# Shaping an antibody interface against an SRPBCC protein

The target is an SRPBCC family protein from Actinomycetota.

Target sequence: MSTGSASITIDRPPAEVWAAIADITRMGDWSPECIAGRWVGGATGPAIGATFEGDNVAKLAGRTIKKWTTTSEVTACEPGAVFEFVAEGYTTWRYSFEAAGTGTRVTETFDYTAKGFMGFVYDKVLFRPKAMTKGMQRTLERVKAGLEHP

Starting antibody Fv, numbered sequentially along each chain: VH: QVQLVQSGAEVKKPGSSVKVSCKASGGVSDSLIIGWVRQAPGQGLEWVGSVYVAYRKPNYARKFQGRVTITADKSSNIAYMELTSLRFEDTAVYYCARVLLFFDPVSGTLRFAGLDVWGQGTTVTVSS VL: QSALTQPPSASGSPGQSVTISCTGTYNDLRFSRSISWYQQHAGKVPKLMIFEVNERPSGVPDRFSGSKSGNTASLTVSGLQAEDEADYYCSSYLLDEDEFVFGGGTKLTVL

The two are predicted to dock like this:
């Protein structure tokens, strides 16, 4: 079982920071790999059970070499406090928001819960959690910059 | 290119066992997973199970649990499927296939994306 | 019965488009992009035509396309040719079952 975590303090109130992150249609603003996010299946915004898709690219030397889509379902949704979703049915992404003076401490975690054969294979495939954690930190830094310097 | 070559046809009596081999060659990776799919005459495709060759770790479809054993030899990249207590309805073509893996680095998820390379099939006939 | 339901047959004339559906029985395909389609001519081995909902392996013509809407995946064959006459199977890896499952298959006839 693998997990990862990143934290940052953003000088904005928890409700504002939460709203920016929970609006998955803005994922392209924060992530260099995710170029678009959209609510699907009749969902129009963040709510428990809402489903969304993210369109992603991988680039080499500035050229797109791969495109793919990720499907996710929201599993926790408390404005100003928590936003959580499960990607592809087993990798959980969680954002928690705590007041820190006049700002917000944001903690981003991921945790996969695949078990049985899929979980065994996942643990053995070449997986770089340090690279993912670094990407998580970079994403949080982009959210901070975007909210503090609009 | 990865190629999968299977052992030859088998004729077996009810109650006996059969063991089919599947050899992978041509640029095989350490992540090789070989799946087994069968097809009875005039019927559709049916999943039997798989093995993660490097770790000899099997996985069995619920329908075959208790009657199937899937093994592997990492040094030769051969997977084996053994089915015991054979019945007339086990008459089928048995295919091996490579499981295509996709790791999504954005979501941190692994997907079994499909079966991209297939062996030629091994006909197993259960007959009295 | 399969956890994936396909129509048993489909047909079209040369040059037309045909769409084959694949619907999950339970919670099934809504959260999965691990959906693949296989073509099988009579007496031949299956061939991967589509994976990851809509990706084509090298060598598969672009007249084969895939899509998904909610719990239903679709394979569309445009510009239908006589050689497209075959059986078509959808498949997905279901996490709860920890195994691949196949649809029952669709016999495509080119009229």
């Amino acid at each position: 079982m693998s997990t990862g975590s990143a934290s940052i303090t953003i000088d904005r109130p928890p409700a504002e920071v939460w709203a920016a992150i929970a609006d998955i249609t803005r994922m392209g603003d924060w992530s260099p790999e995710c170029i678009a996010g959209r609510w699907v299946g009749g969902a129009t915004g963040p709510a428990i059970g809402a489903t969304f898709e993210g369109d992603n690219v991988a680039k080499l030397a500035g050229r797109t070499i791969k495109k793919w889509t990720t499907t996710s379902e929201v599993t926790a949704c408390e404005p100003g406090a928590v936003f959580e979703f499960v990607a592809e049915g087993y990798t959980t992404w969680r954002y928690s928001f705590e007041a820190a003076g006049t700002g917000t401490r944001v903690t981003e975690t991921f945790d996969y819960t695949a078990k049985g054969f899929m979980g065994f294979v996942y643990d053995k495939v070449l997986f770089r959690p340090k690279a993912m954690t670094k990407g998580m930190q970079r994403t949080l830094e982009r959210v901070k910059a975007g909210l503090e310097h609009p | 290119q990865v190629q999968l070559v299977q052992s030859g046809a088998e004729v077996k009596k009810p109650g006996s066992s059969v063991k089919v081999s599947c050899k992978a060659s041509g640029g095989v990776s350490d992540s090789l997973i070989i799946g087994w799919v069968r097809q009875a005459p005039g019927q559709g495709l049916e999943w039997v199970g798989s093995v993660y060759v490097a770790y000899r770790k099997p996985n069995y479809a619920r329908k075959f649990q208790g009657r199937v054993t899937i093994t592997a030899d990492k040094s030769s990249n051969i997977a084996y499927m053994e089915l015991t207590s054979l019945r007339f309805e086990d008459t089928a073509v048995y295919y091996c296939a490579r499981v295509l893996l996709f790791f999504d680095p954005v979501s941190g998820t692994l997907r079994f994306a499909g079966l991209d390379v297939w062996g030629q099939g091994t006909t197993v006939t259960v007959s009295s | 019965q399969s956890a994936l339901t396909q129509p048993p047959s489909a047909s079209g004339s040369p040059g037309q488009s045909v769409t084959i559906s694949c619907t999950g029985t339970y919670n099934d395909l809504r959260f999965s992009r691990s959906i693949s389609w296989y073509q099988q001519h009579a007496g031949k081995v299956p061939k991967l035509m589509i994976f990851e909902v809509n990706e084509r392996p090298s060598g598969v013509p672009d007249r084969f396309s895939g899509s998904k809407s909610g719990n239903t995946a679709s394979l569309t064959v445009s510009g239908l040719q006589a050689e497209d006459e075959a059986d078509y199977y959808c498949s997905s890896y279901l996490l709860d079952e920890d195994e691949f499952v196949f649809g029952g298959g669709t016999k495509l006839t080119v009229l």

All structures and binding effects here are computed, and none is measured in an experiment.

## CDR-H3 and its neighboring loops

Problem 1. Heavy F112 rests against target helix residues F117, M118 and V121. What does heavy F112->L do?

Solution. Predicted binding is reduced. Leucine reaches only target M118, suggesting that this hydrophobic patch needs the broader ring. The starting design remains the template, the best design so far, on which each step builds.

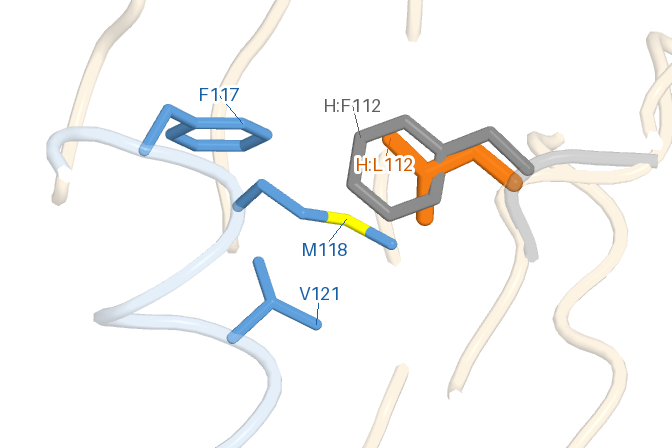
Heavy F112->L beside target F117, M118 and V121, with the old side chain gray, the new one orange and target residues blue. Here and below, any dashes link polar atoms that lie close in one sampled model; a bond that most other predictions lack is treated as absent in the text.

Problem 2. Heavy R111 forms a salt bridge with target E88 and a hydrogen bond to the target T69 backbone, while light R30 grazes target T71. How does heavy R111->T / light R30->K fare?

Solution. It scores above the template, and both mutations are carried forward. Heavy T111 only brushes target E88, and light K30 meets target T51. Light R33 now pairs with target E88, perhaps replacing the lost bridge, though neither mutation can be credited alone.

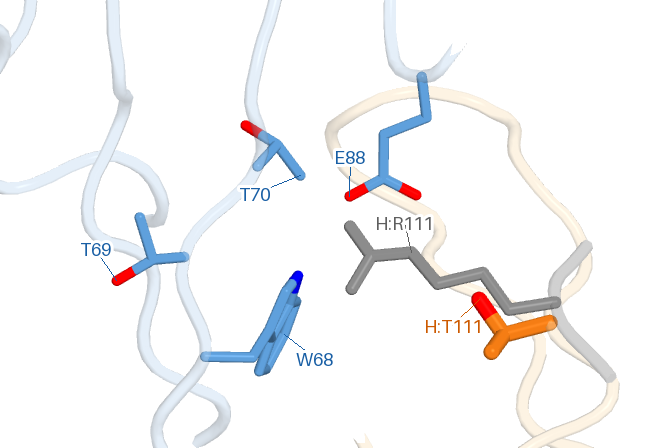
Heavy R111->T beside target T69 and E88.

Problem 3. Heavy T109 touches target A87 and Y90 and hydrogen-bonds to target E88; light E52 pairs with target K66. What follows from heavy T109->V / light E52->M?

Solution. Predicted binding is greatly reduced. Valine keeps the packing without the hydrogen bond, methionine finds no stable contact, and heavy L110 loses its backbone bond to target Y90. Either mutation could be responsible.

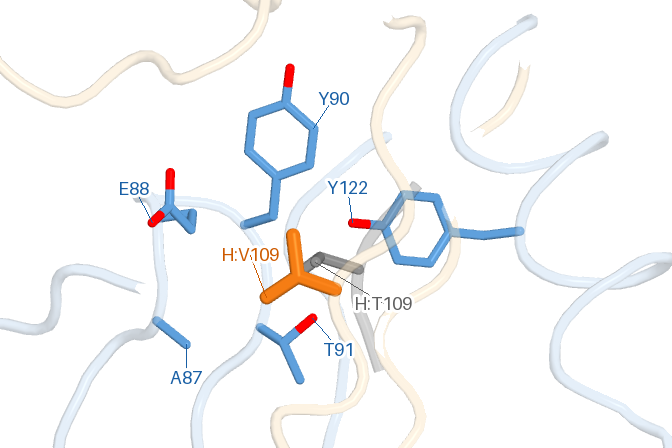
Heavy T109->V beside target A87, E88 and Y90.

Problem 4. Heavy K57 lies against target F117 and F120, and heavy D104 hydrogen-bonds to target W68. What about heavy K57->Y / heavy D104->Y?

Solution. The pair scores below the template. Heavy Y57 keeps the same partners, while heavy Y104 touches target K66 and W68 without the hydrogen bond, a plausible cost.

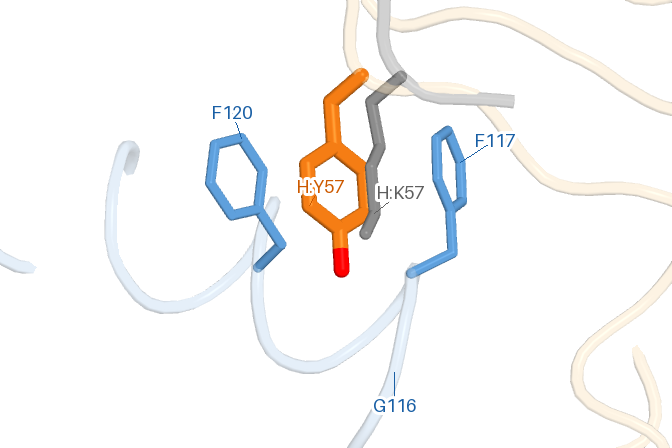
Heavy K57->Y beside target F117 and F120.

Problem 5. Heavy T109 contacts target A87, E88 and Y90. Heavy L110 nestles against target M118, V121 and Y122, with a backbone bond to target Y90. Where does heavy T109->S / heavy L110->Q land?

Solution. It scores below the template. Serine keeps only the bond to target E88. Glutamine bonds to target Y90 but leaves target M118 and V121, so lost hydrophobic packing is a likely cause.

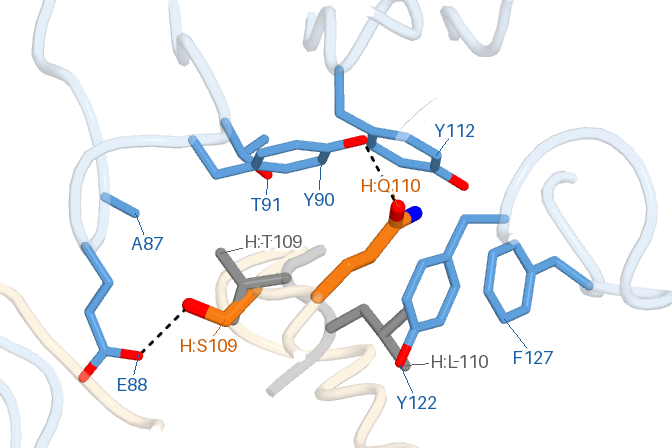
Heavy T109->S / heavy L110->Q beside target E88, Y90 and Y122.

## Along the target's strands and helix

Problem 6. Light F31 covers target T71, S72, E73 and E88; light D98 hydrogen-bonds to the backbone of target F117 and M118. What happens with light F31->E / light D98->G?

Solution. Predicted binding is reduced. Glutamate brings a like charge near target E73, and glycine gives up the bonds to the helix. Both may contribute.

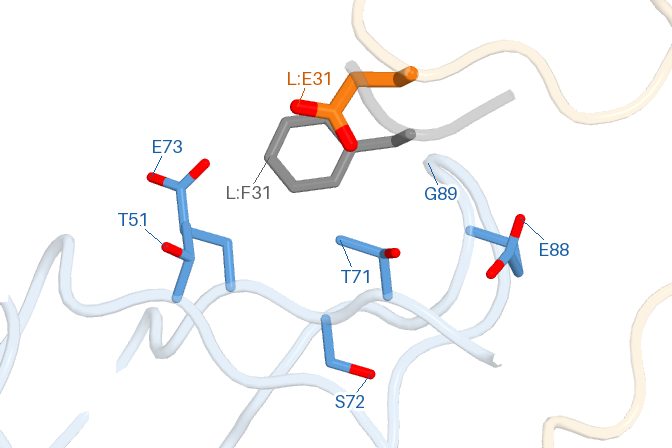
Light F31->E beside target T71, E73 and E88.

Problem 7. Heavy T109 sits against target A87 and Y90, bonded to target E88. What does heavy T109->F do alone?

Solution. It scores far below the template. The ring touches target E88 and Y90, but the hydrogen bond disappears, as does the backbone bond from heavy L110 to target Y90. Its bulk probably displaces the loop.

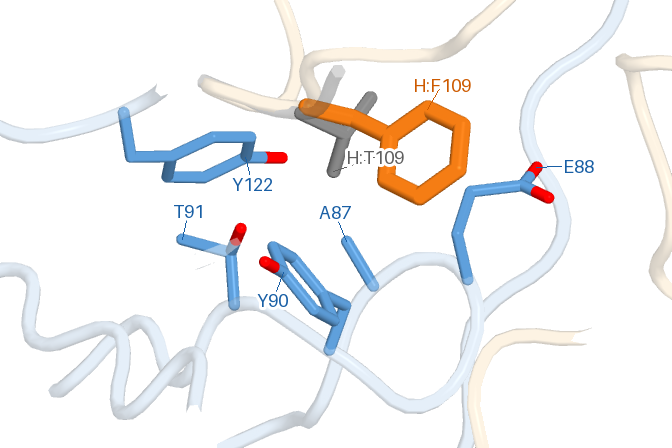
Heavy T109->F beside target A87, E88 and Y90.

Problem 8. Heavy L101 skims target V121 and V125, and light K30 touches target T51. How does heavy L101->M / light K30->E compare?

Solution. Predicted binding is reduced. Methionine packs against both valines, but light E30 leaves target T51, and light E55 loses its salt bridge to target K66. The light-chain losses may outweigh the added packing.

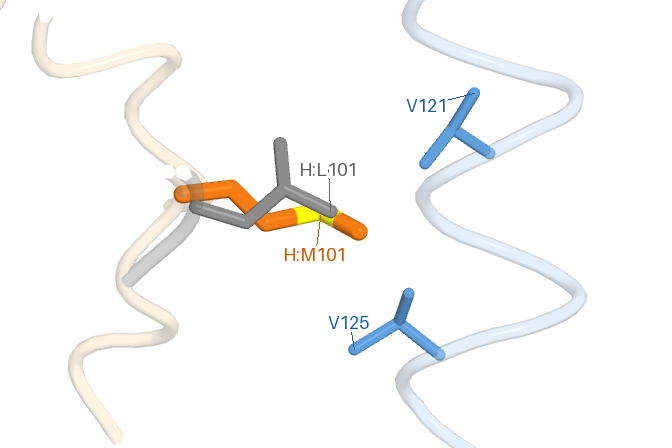
Heavy L101->M beside target V121 and V125.

Problem 9. Heavy S50 touches target F117, while heavy F102 leans on target K66 and W68. What comes of heavy S50->F / heavy F102->E?

Solution. This step scores below the template. Heavy E102 trades its packing for a salt bridge to target K66. Heavy F50 still meets target F117 but may crowd heavy Y52, which loses target F120 and K124.

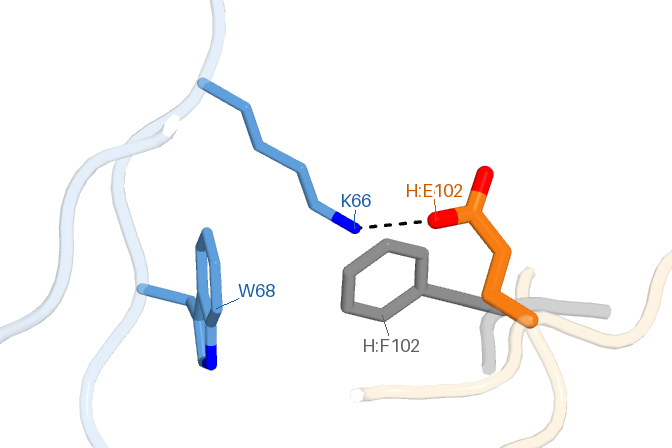
Heavy F102->E beside target K66 and W68.

## The CDR-H3 tip and the strands nearby

Problem 10. Heavy G108 makes backbone hydrogen bonds to target T91 and Y122; light R33 touches target W68 and pairs with target E88. What does heavy G108->I / light R33->Q bring?

Solution. Predicted binding is reduced. Isoleucine keeps the bonds and reaches target W93, F110 and M132. However, glutamine loses the salt bridge and heavy L110 its backbone bond to target Y90, which may offset that packing.

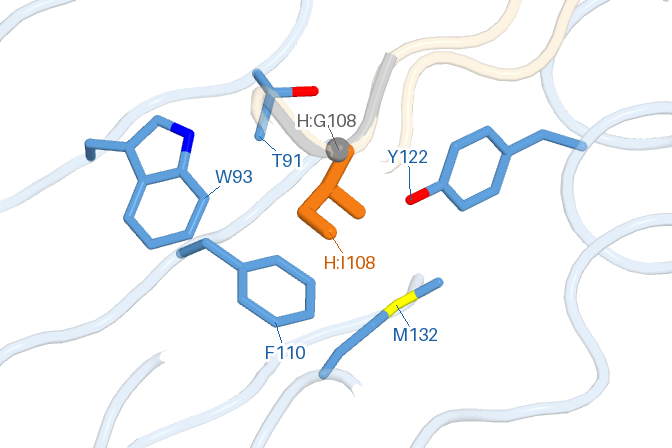
Heavy G108->I beside target W93, F110 and M132.

Problem 11. Heavy G108 holds target T91 and Y122 through its backbone alone. What about heavy G108->K?

Solution. Predicted binding is improved, and the mutation joins the template. Lysine keeps both bonds and adds packing against target W93, F110 and M132. Its flexible chain may fit more easily than branched isoleucine, although the second mutation in step 10 clouds that comparison.

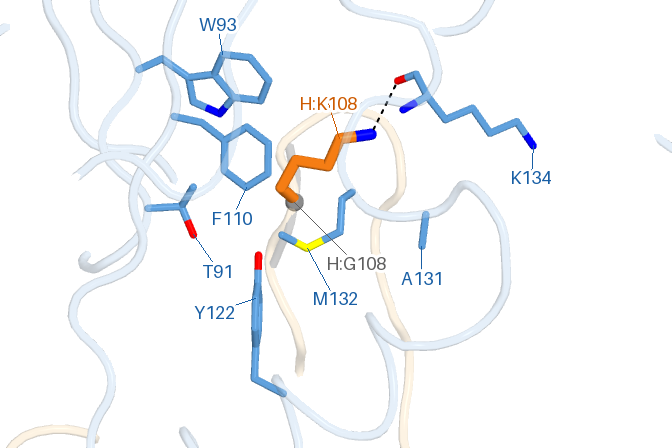
Heavy G108->K beside target W93, F110 and M132.

Problem 12. Light R33 touches target W68 and holds target E88 by a salt bridge and a backbone bond. How does light R33->I fare?

Solution. Predicted binding is essentially unchanged. Isoleucine packs against both residues, and heavy S107 gains a hydrogen bond to target E88. The salt bridge appears replaceable.

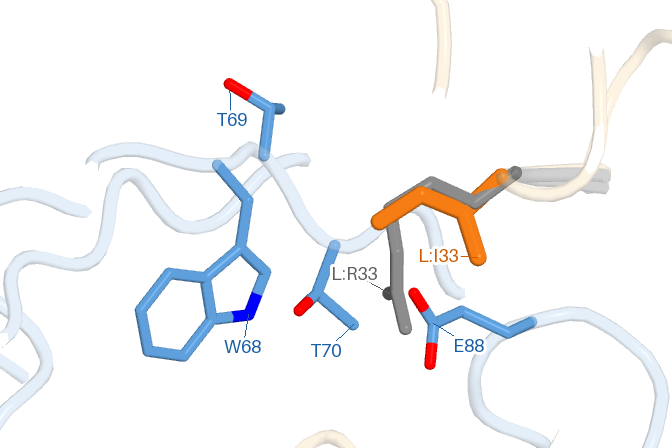
Light R33->I beside target W68 and E88.

Problem 13. Heavy F102 lies across target K66 and W68. What is the effect of heavy F102->T?

Solution. The mutant scores below the template. Threonine makes no lasting target contact, which, alongside step 9, suggests that this site prefers a large nonpolar surface.

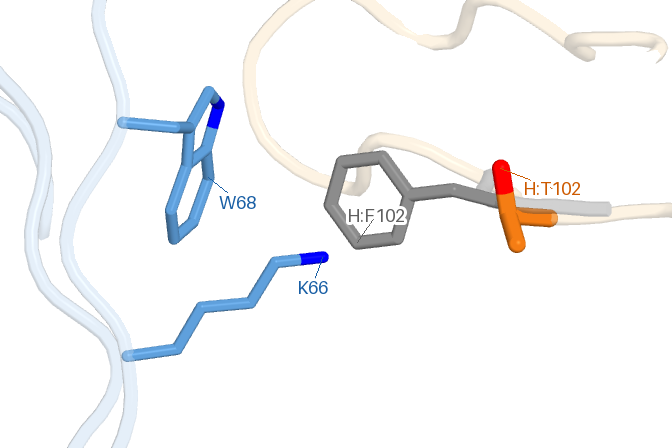
Heavy F102->T beside target K66 and W68.

## The flanking loops

Problem 14. Light F31 spans target T71, S72, E73 and E88, and light E55 pairs with target K66. Where does light F31->A / light E55->I land?

Solution. It scores far below the template. Both new residues scarcely reach the target, and light E52 also loses its bridge to target K66. Removing packing and charge pairing together probably loosens this flank.

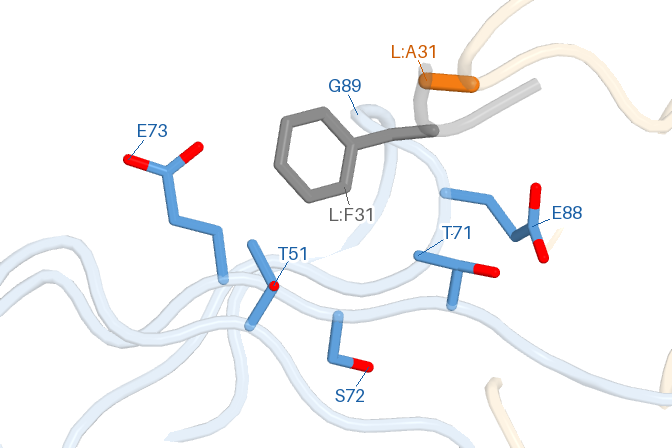
Light F31->A beside target T71, E73 and E88.

Problem 15. Heavy D104 hydrogen-bonds to target W68 and T70; light F31 covers target T71 through E73 and E88. What follows from heavy D104->Q / light F31->Y?

Solution. Predicted binding is sharply reduced. Tyrosine adds a bond to target E73, but glutamine loses target T70, and heavy F102 and F103 shed contacts. CDR-H3 may shift, though the contacts do not fully explain so large a drop.

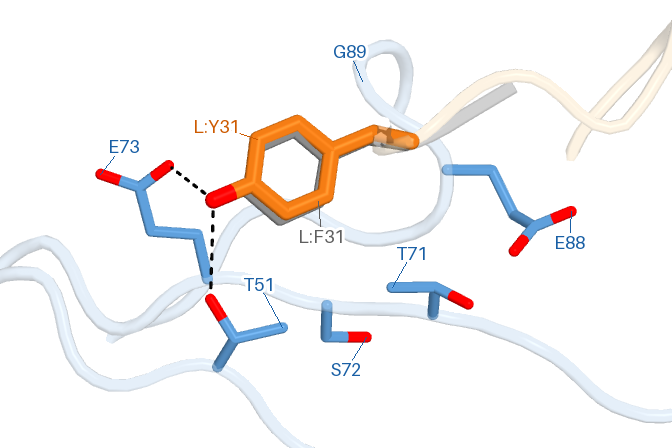
Light F31->Y beside target T51, T71 and E73.

Problem 16. Heavy Y52 contacts target F117, F120, V121 and K124, while light E52 pairs with target K66. What does heavy Y52->E / light E52->W do?

Solution. The pair scores below the template. Heavy E52 touches only target F117 and V125, and light W52 trades the salt bridge for contact with target W68. Poorer helix coverage and lost charge pairing are both plausible causes.

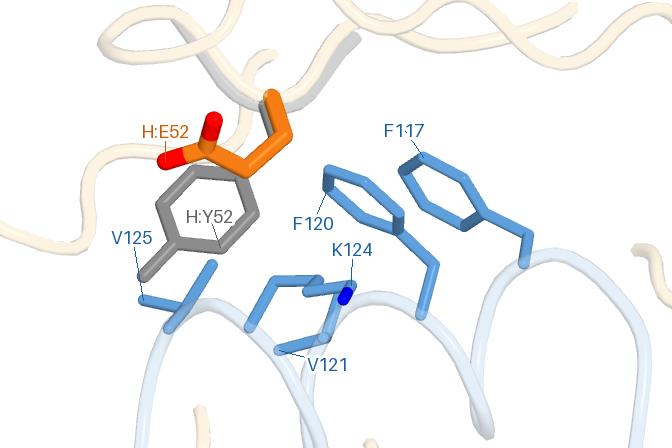
Heavy Y52->E beside target F117, F120, V121 and K124.

Problem 17. Heavy S31 just brushes target R128. How does heavy S31->Q compare?

Solution. It scores about level with the template and is not kept. Glutamine only grazes target V125 and R128, probably too lightly to matter.

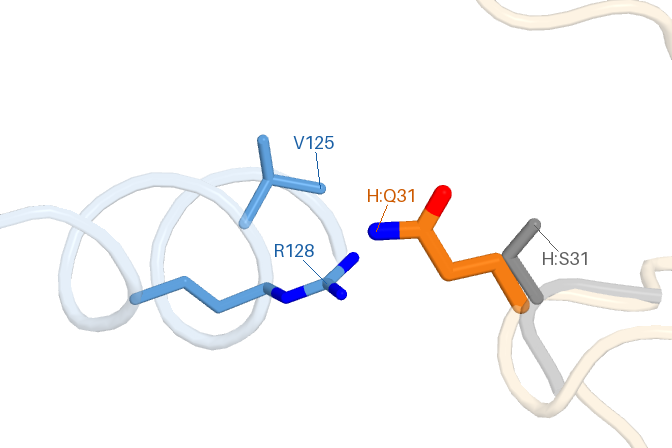
Heavy S31->Q beside target V125 and R128.

## The whole interface

The best design carries heavy G108->K / heavy R111->T / light R30->K. It scores above the start, and its interface is predicted with confidence.

Final sequence: VH: QVQLVQSGAEVKKPGSSVKVSCKASGGVSDSLIIGWVRQAPGQGLEWVGSVYVAYRKPNYARKFQGRVTITADKSSNIAYMELTSLRFEDTAVYYCARVLLFFDPVSKTLTFAGLDVWGQGTTVTVSS VL: QSALTQPPSASGSPGQSVTISCTGTYNDLKFSRSISWYQQHAGKVPKLMIFEVNERPSGVPDRFSGSKSGNTASLTVSGLQAEDEADYYCSSYLLDEDEFVFGGGTKLTVL

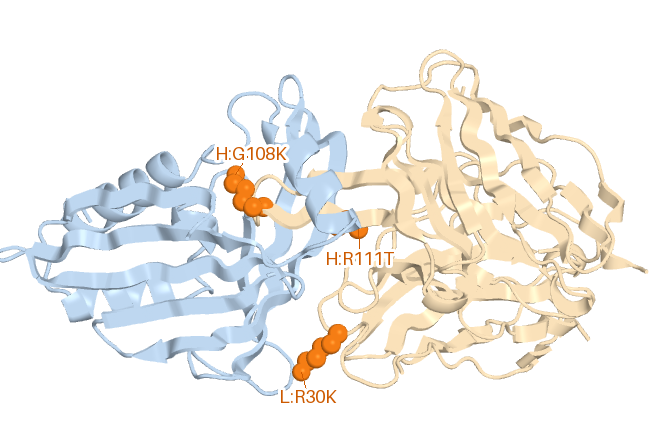
The final complex, with the target pale blue, the binder pale orange and side chains that differ from the start as orange spheres.

On the target helix, around F117, M118 and V121, the predictions favor broad hydrophobic cover: aromatic rings at heavy 52 and 112 and leucine at heavy 110, with light D98 bonding to the helix backbone.

Along the strands, they favor a CDR-H3 that keeps its backbone hydrogen bonds. It has lysine at heavy 108 reaching target W93, F110 and M132, a compact threonine at heavy 109, and heavy F102 and D104 against target W68. From the light chain, they favor phenylalanine at 31 and acidic residues at 52 and 55 facing target K66. Among these preferences, only those at heavy 102, 108, 109 and 112 rest on single mutations.

The predictions argue against shrinking the contacting rings, adding bulk at heavy 109, placing negative charge beside target E73, or gaining one contact at the expense of the bonds and packing around it.